User: The target is Killer protein from Gammaproteobacteria: MRLPLHHRLRSSKTLGKEQNDKSIKHKRLKKFAETGSMAGLPAQFESRLKMILTALHTATNLQDMMDIPALRCHPLKGDRTGEYAVEVNGNWRVTFKIDEPNTFDVNLEDYH

The starting antibody Fv is: VH: EVTLKESGPALVKPTQTLTLTCTFSGFSLDDVLVVVGWIRQPPGKALEWLANIRLKDRKFYNPSLKNRLTISKDTSKNQVVLTMTNMDPVDTATYYCARSYDTAFDVWGQGTMVTVSS VL: DIQMTQSPSSLSASVGDRVTITCLASEDIVDYLAWYQQKPGKAPKLLIYAASSLQSGVPSRFSGSGSGTDYTLTISSLQPEDFATYYCQQSVGKSWTFGGGTKVEIK

Predicted structure:
Amino acid sequence: MRLPLHHRLRSSKTLGKEQNDKSIKHKRLKKFAETGSMAGLPAQFESRLKMILTALHTATNLQDMMDIPALRCHPLKGDRTGEYAVEVNGNWRVTFKIDEPNTFDVNLEDYH
Amino acid sequence: EVTLKESGPALVKPTQTLTLTCTFSGFSLDDVLVVVGWIRQPPGKALEWLANIRLKDRKFYNPSLKNRLTISKDTSKNQVVLTMTNMDPVDTATYYCARSYDTAFDVWGQGTMVTVSS
Amino acid sequence: DIQMTQSPSSLSASVGDRVTITCLASEDIVDYLAWYQQKPGKAPKLLIYAASSLQSGVPSRFSGSGSGTDYTLTISSLQPEDFATYYCQQSVGKSWTFGGGTKVEIK
């Protein structure tokens, strides 16, 4: 039997990171992180979003995110200075802010 | 349908440079999640990862072999090329190319056996 | 470089047995782990990605579990077609390191 995503994110090693799940701004993404439900999200995103959220939950600093090449974690520029992005696909990304050891303001954005 | 096929010489002499070509169809290297990688397997031994290439010519190499490996792409021909210099009999292996859509190799070529011998 | 230690290196089992294969990473790989099956003379086939997600077309008797550094592939009821070599692989780092493999043989 497989545990839902949110159960896997609540290990004792990540105890100081429980606040990351509470700081997700995107409603559907938050429900996915908490319950494993893909309701209201494109089905093809499931695997990628799981990997991104697991990395955000595990990370304790920005370098932890930057050290995973598959994420393509990079800073945003201009009026979004202080935000970071990881790619979901060519049209979508997850953005976040960081106040070590926590990530917050986690959002899912479409770029059209 | 996603496919990949390896091509190159079956026999290479020691010290020569091996060039292998992976010709693929059914996907594009212009996708940020797509990776094409090379993996080898000596007869009866474990899989050994060699190199990955992804969008914007981001390239990653096995650090024990990086001075001998070059990976490149030709998107107009749907090809990825691996070059390995200074071949030795211990490099005798089946060489695979494979596609990853995100973080796992979900489609593999059939592999090509390369023997390095005098 | 992240080292992947896979155990056991081989095992013998009967049809219907529950089989468990483990993979230990030298550092936290953040569920960036895949499991592959390989039969003699064939290319590897992806079974599990993202530690626990079943690849399309793979029978539900295969499951992945674990987190951090410790990961497990389970075959709930071994079938004749499951006699093969199994590999884990991490993709969190720059190098996509494979484990040493586990050969599952008929008892």
């Amino acid at each position: 039997m497989r545990l839902p995503l949110h159960h896997r994110l609540r290990s004792s090693k990540t105890l100081g990171k429980e606040q990351n799940d509470k700081s997700i701004k995107h409603k559907r993404l938050k429900k996915f992180a908490e319950t494993g439900s893909m309701a209201g999200l494109p089905a093809q995103f499931e695997s990628r979003l799981k990997m991104i959220l697991t990395a955000l939950h595990t990370a304790t600093n920005l370098q932890d995110m930057m050290d995973i090449p598959a994420l393509r974690c990079h800073p945003l520029k201009g009026d979004r200075t202080g935000e970071y992005a990881v790619e979901v696909n060519g049209n979508w990304r997850v953005t976040f802010k960081i106040d070590e050891p926590n990530t917050f303001d986690v959002n899912l954005e479409d770029y059209h | 349908e996603v496919t990949l096929k390896e091509s190159g010489p079956a026999l290479v002499k020691p010290t020569q440079t091996l060039t292998l070509t992976c010709t693929f169809s059914g996907f594009s290297l212009d996708d940020v999640l797509v990776v094409v990688g090379w993996i080898r397997q000596p007869p009866g031994k474990a899989l050994e990862w060699l190199a990955n290439i992804r969008l914007k010519d981001r390239k990653f190499y096995n650090p024990s072999l990086k001075n001998r490996l070059t990976i490149s792409k030709d998107t107009s021909k749907n090809q990825v090329v691996l070059t390995m210099t200074n071949m030795d009999p211990v490099d005798t292996a089946t060489y695979y190319c494979a596609r990853s859509y995100d973080t796992a190799f979900d489609v593999w070529g059939q592999g090509t056996m390369v023997t390095v011998s005098s | 470089d992240i080292q992947m230690t896979q155990s056991p290196s081989s095992l013998s089992a009967s049809v219907g047995d529950r089989v468990t294969i483990t993979c230990l990473a030298s550092e936290d790989i953040v569920d960036y782990l895949a499991w592959y099956q390989q039969k003699p003379g064939k290319a590897p086939k992806l079974l599990i990605y993202a530690a626990s997600s079943l690849q399309s077309g793979v029978p539900s008797r295969f499951s992945g579990s674990g987190s951090g550094t410790d990961y497990t592939l389970t075959i709930s009821s071994l079938q004749p077609e499951d006699f093969a070599t199994y590999y884990c692989q991490q993709s969190v780092g720059k190098s996509w390191t494979f484990g040493g493999g586990t050969k599952v043989e008929i008892k």

How does it sit on the target?

Advisor: All structures here, and all gains or losses in binding, are computed rather than measured. Numbering is sequential along each chain.

Heavy-chain Val32 rests against target Arg72, Glu87 and Asn89. Heavy-chain Leu33 and Asp102 meet target Arg48, through packing and a salt bridge respectively. Heavy-chain Phe60 touches target Pro69, while heavy-chain Lys56 and Arg58 lie near target Arg72. The light chain mainly covers the target's helical residues from Ser47 to Thr58, plus Ile68.

User: What's the verdict on heavy-chain Arg54Tyr/Lys56Gln?

Advisor: Favorable: stronger predicted binding, making this mutant the incumbent, the design that further swaps build on. In CDR-H2, Arg54 only grazes target Pro69 and Ala70, whereas tyrosine lies against Pro69 and Arg72. Glutamine makes no lasting contact but removes a positive charge near target Arg72. Better packing and less repulsion may both contribute, though a light-chain Ala50 contact with target Lys50 is lost.

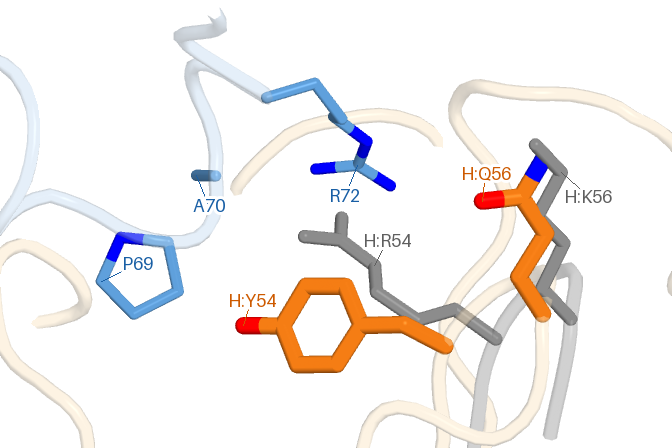
Heavy-chain Arg54Tyr/Lys56Gln beside target Pro69, Ala70 and Arg72, with old side chains gray, new ones orange and target residues blue. The close-ups each come from a single predicted structure, whose polar contacts are dashed; the description keeps to bonds found in a majority of the models.

User: Does heavy-chain Leu33Glu weaken binding?

Advisor: Yes, predicted binding is far weaker. This CDR-H1 leucine leans on target Arg48, and its backbone hydrogen-bonds to target Arg72. Glutamate yields no reliable placement, so lost nonpolar packing is only a possible cause.

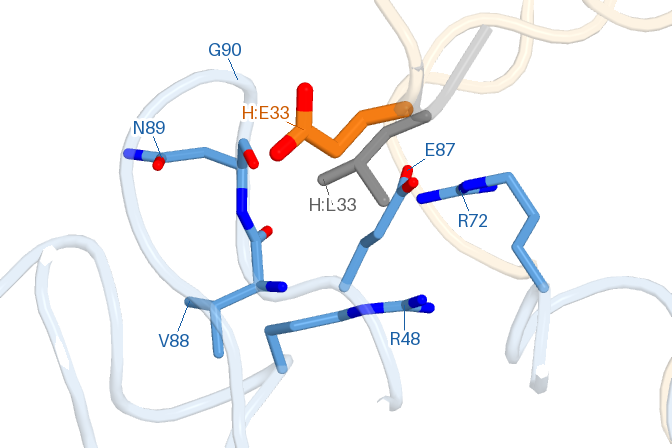
Heavy-chain Leu33Glu near target Arg48, Arg72 and Asn89.

User: Could heavy-chain Leu55Asn tighten the hold?

Advisor: Yes, the modelled hold is tighter, and this becomes the incumbent. The CDR-H2 leucine has no stable target contact, and asparagine just brushes target Arg72. A polar residue may suit this edge, but so faint a contact explains little.

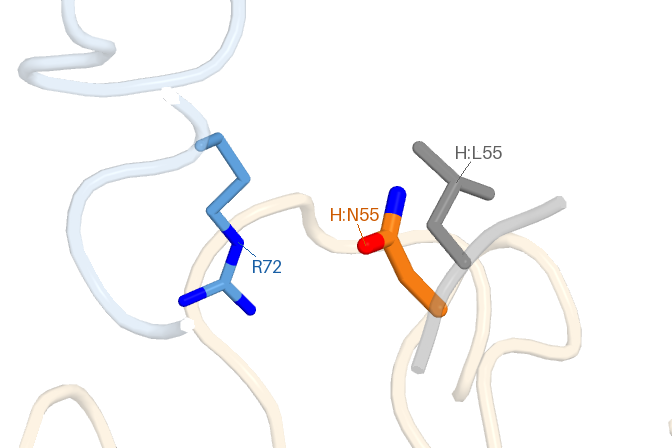
Heavy-chain Leu55Asn beside target Arg72.

User: Heavy-chain Ser100Ala would impair recognition. True?

Advisor: Not true; predicted recognition stays steady. Neither residue engages the target from this CDR-H3 position, and the incumbent keeps serine.

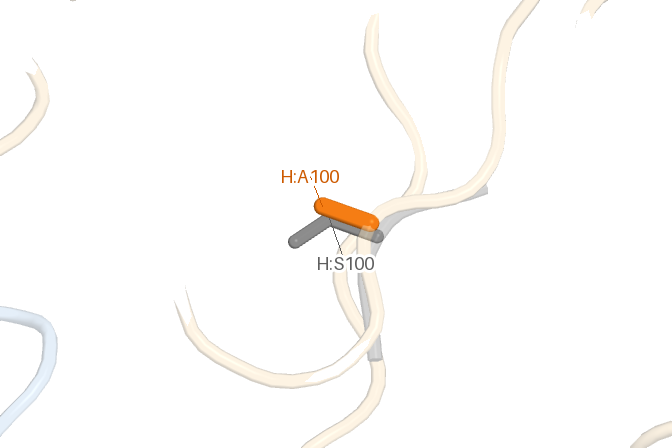
Heavy-chain Ser100Ala, with no target residue close enough to draw.

User: Which way does binding move with light-chain Val30Gln?

Advisor: Neither way appreciably, by prediction, so valine stays. In CDR-L1 it touches target Thr54, Ala55 and Thr58; glutamine keeps only Thr58. Light-chain hydrogen bonds to target Met51 and Lys50 also go, perhaps offset by heavy-chain Leu33 reaching target Asn89 and heavy-chain Thr103 reaching target Met51.

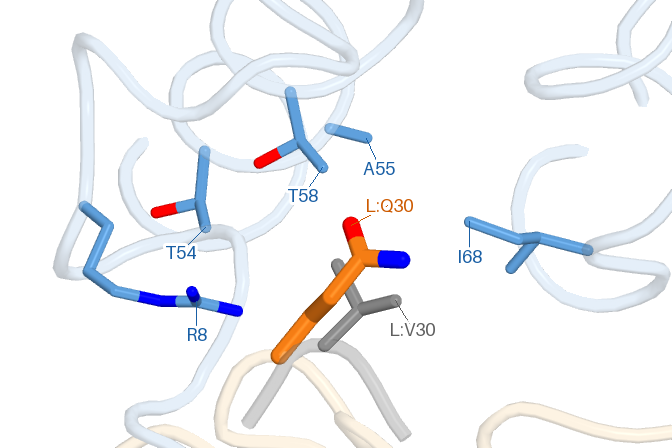
Light-chain Val30Gln near target Thr54, Ala55 and Thr58.

User: What's the verdict on heavy-chain Leu33Lys?

Advisor: Unfavorable: far weaker predicted binding. Leucine's fit against target Arg48 gives way to an uncertain binding arrangement. With both charges faring badly here, losing leucine's hydrophobic shape seems a better explanation than repulsion alone.

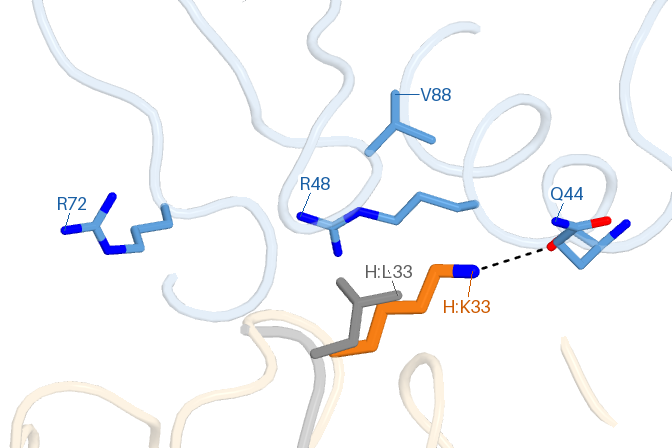
Heavy-chain Leu33Lys near target Gln44, Arg48 and Arg72.

User: Does heavy-chain Leu33Phe/Val35Ile make a weaker binder?

Advisor: Yes, a much weaker one is predicted. Phenylalanine meets target Glu87, Val88 and Asn89 instead of Arg48, and heavy-chain Val32 loses target Glu87. Position 35 skims target Arg72 either way. The ring may be too bulky, but the swaps' effects cannot be separated.

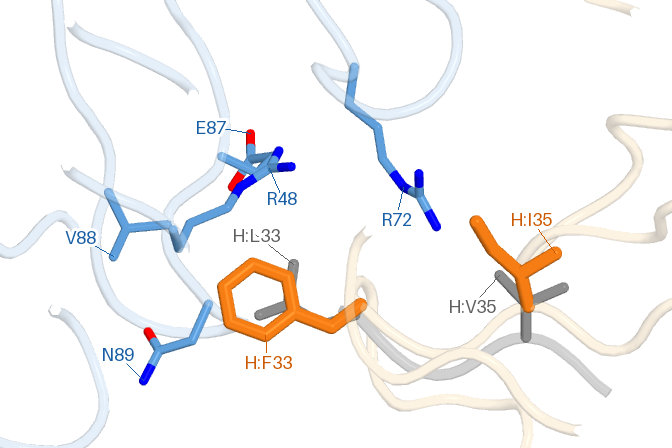
Heavy-chain Leu33Phe/Val35Ile near target Arg48, Arg72 and Glu87.

User: Could light-chain Val92Lys give a tighter hold?

Advisor: Yes, a tighter hold is expected, and the swap joins the incumbent. Both residues contact target Ile68 from CDR-L3. Lysine's hydrocarbon stem can plausibly pack while its charge stays in water, though the unchanged contact leaves the gain unexplained.

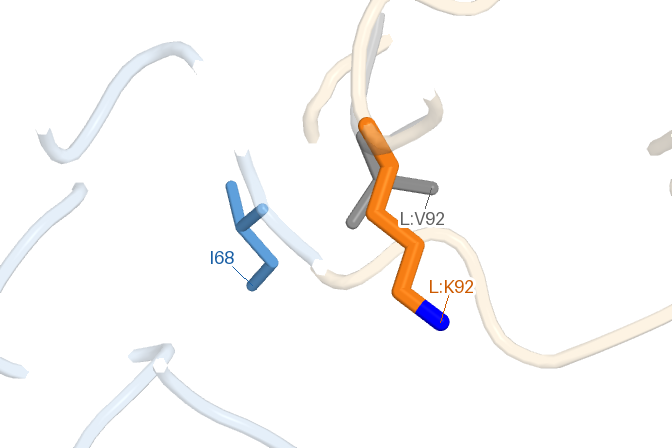
Light-chain Val92Lys beside target Ile68.

User: Light-chain Val30Thr would impair recognition. True?

Advisor: True, predicted recognition suffers. Threonine resembles valine in shape but is more polar, and it retains target Thr58 while losing Thr54 and Ala55. Glutamine loses those too without a net penalty, possibly because that mutant gains contacts elsewhere.

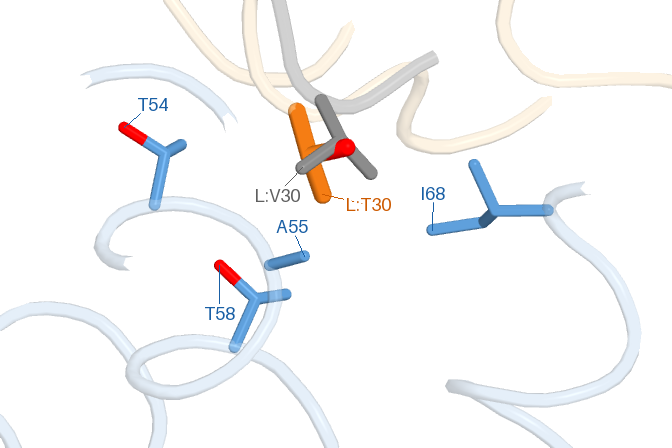
Light-chain Val30Thr near target Thr54, Ala55 and Thr58.

User: Which way does binding go with heavy-chain Tyr54Arg/light-chain Tyr32Leu?

Advisor: Downward: computed binding deteriorates. Arginine hydrogen-bonds to target Pro69's backbone but puts positive charge against target Arg72. In CDR-L1, leucine still touches target Met51, but loses tyrosine's hydrogen bond to that backbone and its contact with target Ile68. Heavy-chain Arg58 also releases target Pro69, and light-chain Ala50 loses its bond to target Lys50. Either swap could be responsible.

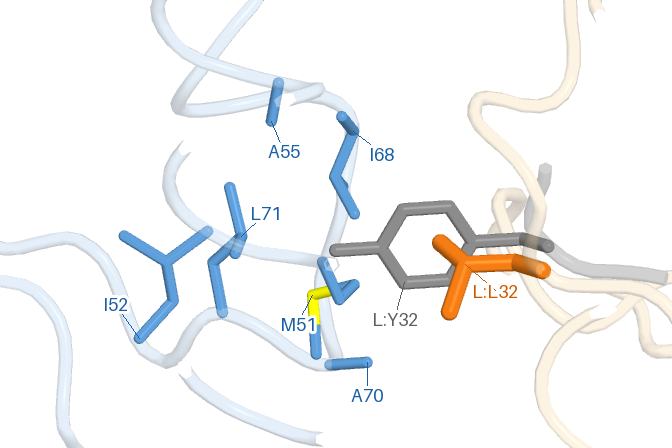
Light-chain Tyr32Leu near target Met51 and Ile68.

User: What's the verdict on heavy-chain Arg58Val?

Advisor: Indifferent: no real predicted change, so arginine stays. From CDR-H2 it touches target Pro69 and hydrogen-bonds to its backbone. Valine does neither, suggesting those contacts add little overall.

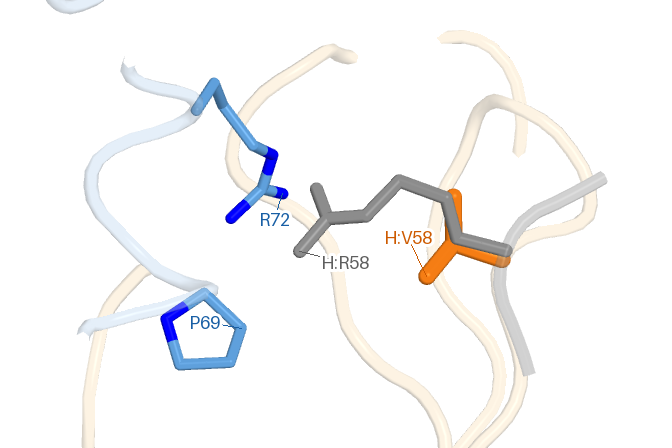
Heavy-chain Arg58Val near target Pro69 and Arg72.

User: Does light-chain Ala51Glu weaken binding?

Advisor: No, modelled binding is about unchanged, and the incumbent stands. This CDR-L2 alanine has no lasting target partner. Glutamate forms salt bridges with target Arg8 and Lys50, but light-chain Tyr32 loses its hydrogen bond to target Met51, which may cancel the benefit.

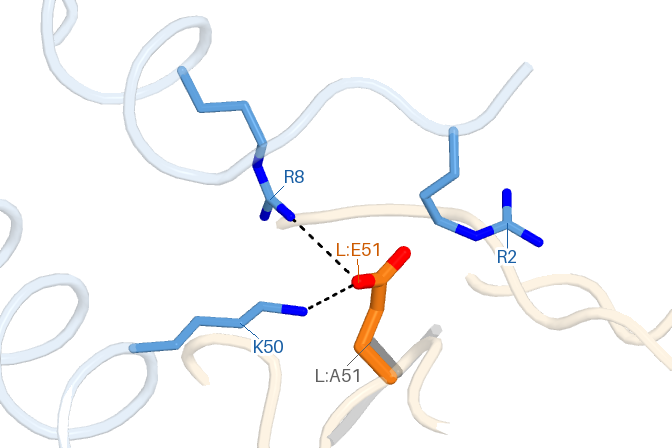
Light-chain Ala51Glu near target Arg2, Arg8 and Lys50.

User: Could heavy-chain Phe60Tyr tighten the hold?

Advisor: No, the predicted hold stays similar, and phenylalanine remains. Either CDR-H2 ring rests on target Pro69, so the added hydroxyl appears to offer little.

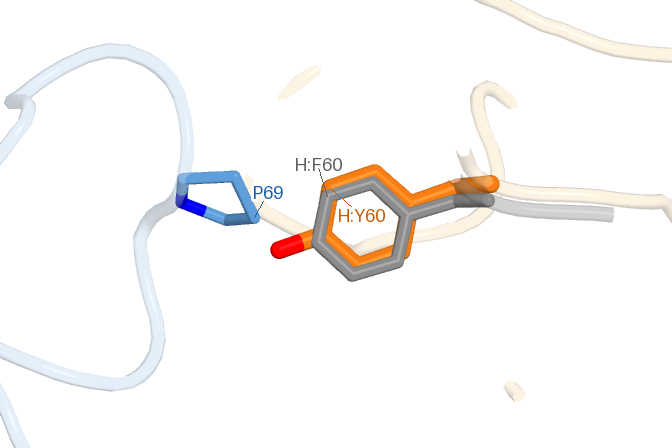
Heavy-chain Phe60Tyr beside target Pro69.

User: Heavy-chain Val32Asp/Asp102Ala would impair recognition. True?

Advisor: True, and severely, by prediction. In CDR-H1, Val32 contacts target Glu87 and Asn89 and bonds through its backbone to target Arg72. In CDR-H3, Asp102 pairs with target Arg48. The mutant cannot be placed confidently; repulsion from target Glu87, the missing salt bridge, or both could be to blame.

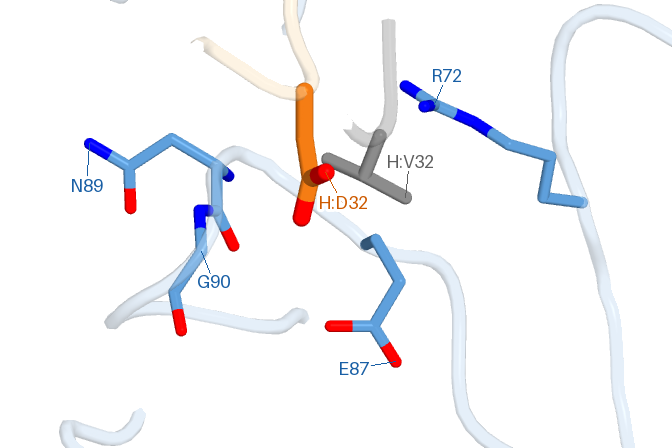
Heavy-chain Val32Asp near target Arg72, Glu87 and Asn89.

User: In which direction does light-chain Ser52Asp shift binding?

Advisor: No clear shift is predicted, so serine stays. Its hydrogen bond from CDR-L2 to target Lys50 is traded for salt bridges with target Arg2 and Arg8. Light-chain Tyr32 and Ala50 also lose their hydrogen bonds to the target, so gains and losses may balance.

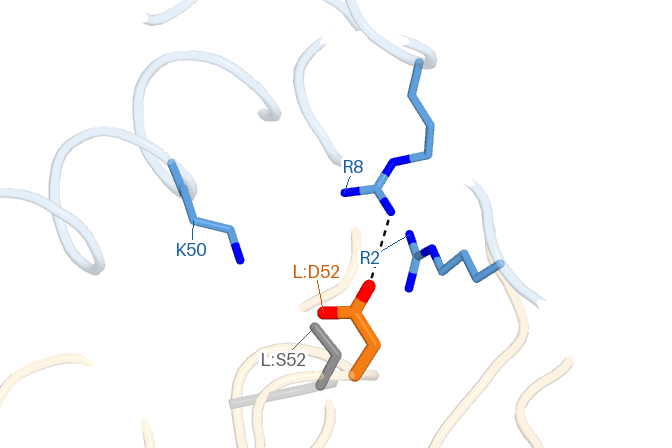
Light-chain Ser52Asp near target Arg2, Arg8 and Lys50.

User: What's the verdict on light-chain Ala50Asp?

Advisor: Unfavorable: weaker expected binding. Aspartate keeps this CDR-L2 position against target Met51 and hydrogen-bonds to target Ser47, but the backbone bond to target Lys50 disappears. Light-chain Tyr32 and Ser52 lose their hydrogen bonds too. A larger, charged group probably fits poorly beside methionine.

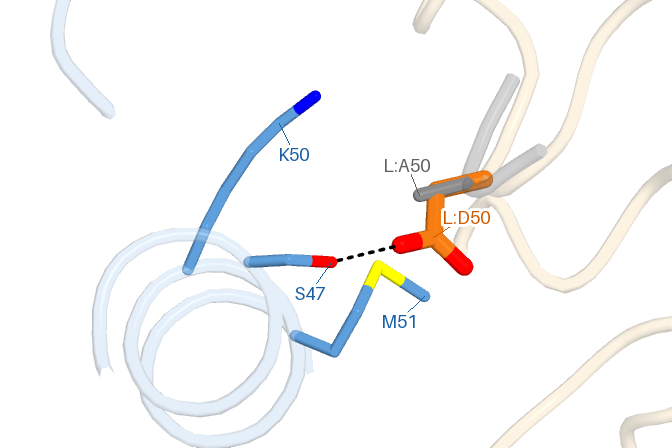
Light-chain Ala50Asp near target Ser47, Lys50 and Met51.

User: Does heavy-chain Leu33Glu weaken the present incumbent?

Advisor: Yes, predicted binding is again far weaker. Glutamate touches target Asn89 rather than pairing with target Arg48, leucine's partner. A nearby opposite charge does not guarantee a salt bridge.

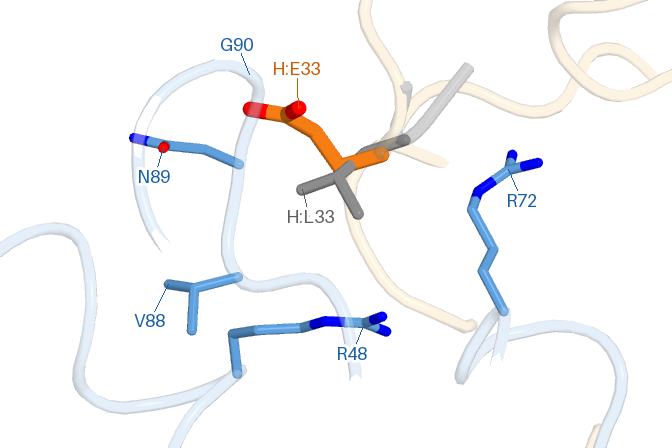
Heavy-chain Leu33Glu among target Arg48, Arg72 and Asn89.

User: Could light-chain Tyr49Thr give a tighter hold?

Advisor: No, the computed hold is similar, and tyrosine stays. Both residues merely graze target Ser47 from this framework position, so the ring seems dispensable.

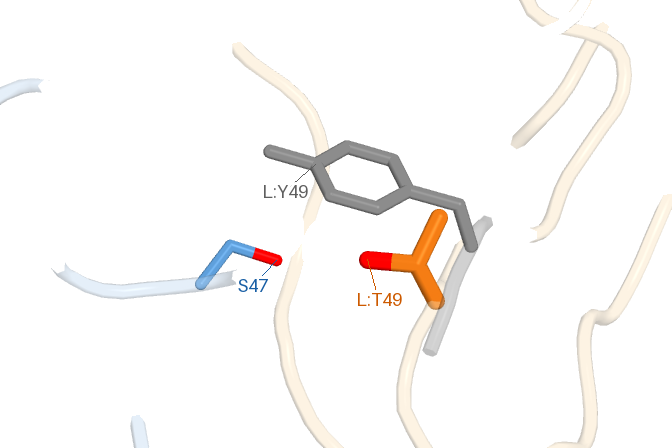
Light-chain Tyr49Thr beside target Ser47.

User: Which design comes out best overall?

Advisor: The one carrying heavy-chain Arg54Tyr/Leu55Asn/Lys56Gln and light-chain Val92Lys: VH: EVTLKESGPALVKPTQTLTLTCTFSGFSLDDVLVVVGWIRQPPGKALEWLANIYNQDRKFYNPSLKNRLTISKDTSKNQVVLTMTNMDPVDTATYYCARSYDTAFDVWGQGTMVTVSS VL: DIQMTQSPSSLSASVGDRVTITCLASEDIVDYLAWYQQKPGKAPKLLIYAASSLQSGVPSRFSGSGSGTDYTLTISSLQPEDFATYYCQQSKGKSWTFGGGTKVEIK

It is predicted to bind far better than the start, with a confidently modelled interface.

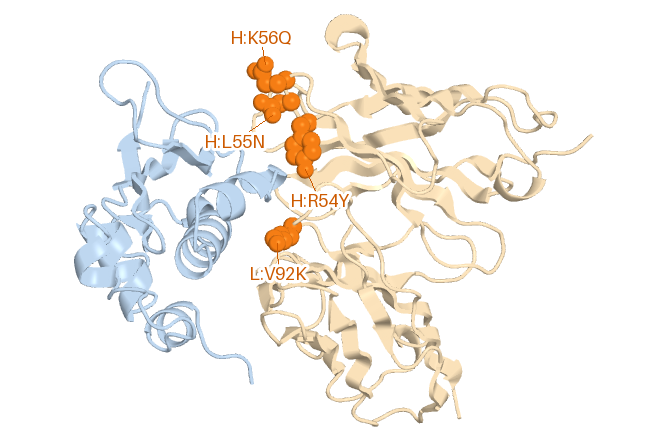
The final complex, with the target pale blue, the binder pale orange and side chains that differ from the start as orange spheres.

User: What does this target want from a binder?

Advisor: The predictions favor heavy-chain Leu33 against target Arg48, and a less positive CDR-H2 near target Pro69 and Arg72: heavy-chain Tyr54 and Gln56 together, polar Asn55, and either aromatic ring tried at 60. Heavy-chain Val32 and acidic Asp102 look worth keeping, though they are only tested jointly.

On the light chain, they favor nonpolar Val30 and small Ala50 against the target helix, and Lys92 beside target Ile68. Light-chain Tyr32 spans target Met51 and Ile68, although its contribution is not isolated.

They disfavor charge at heavy-chain 33, and possibly a bulky ring there, along with aspartate at light-chain 50 and threonine at light-chain 30. Extra CDR-L2 salt bridges that come at the cost of hydrogen bonds bring no predicted gain.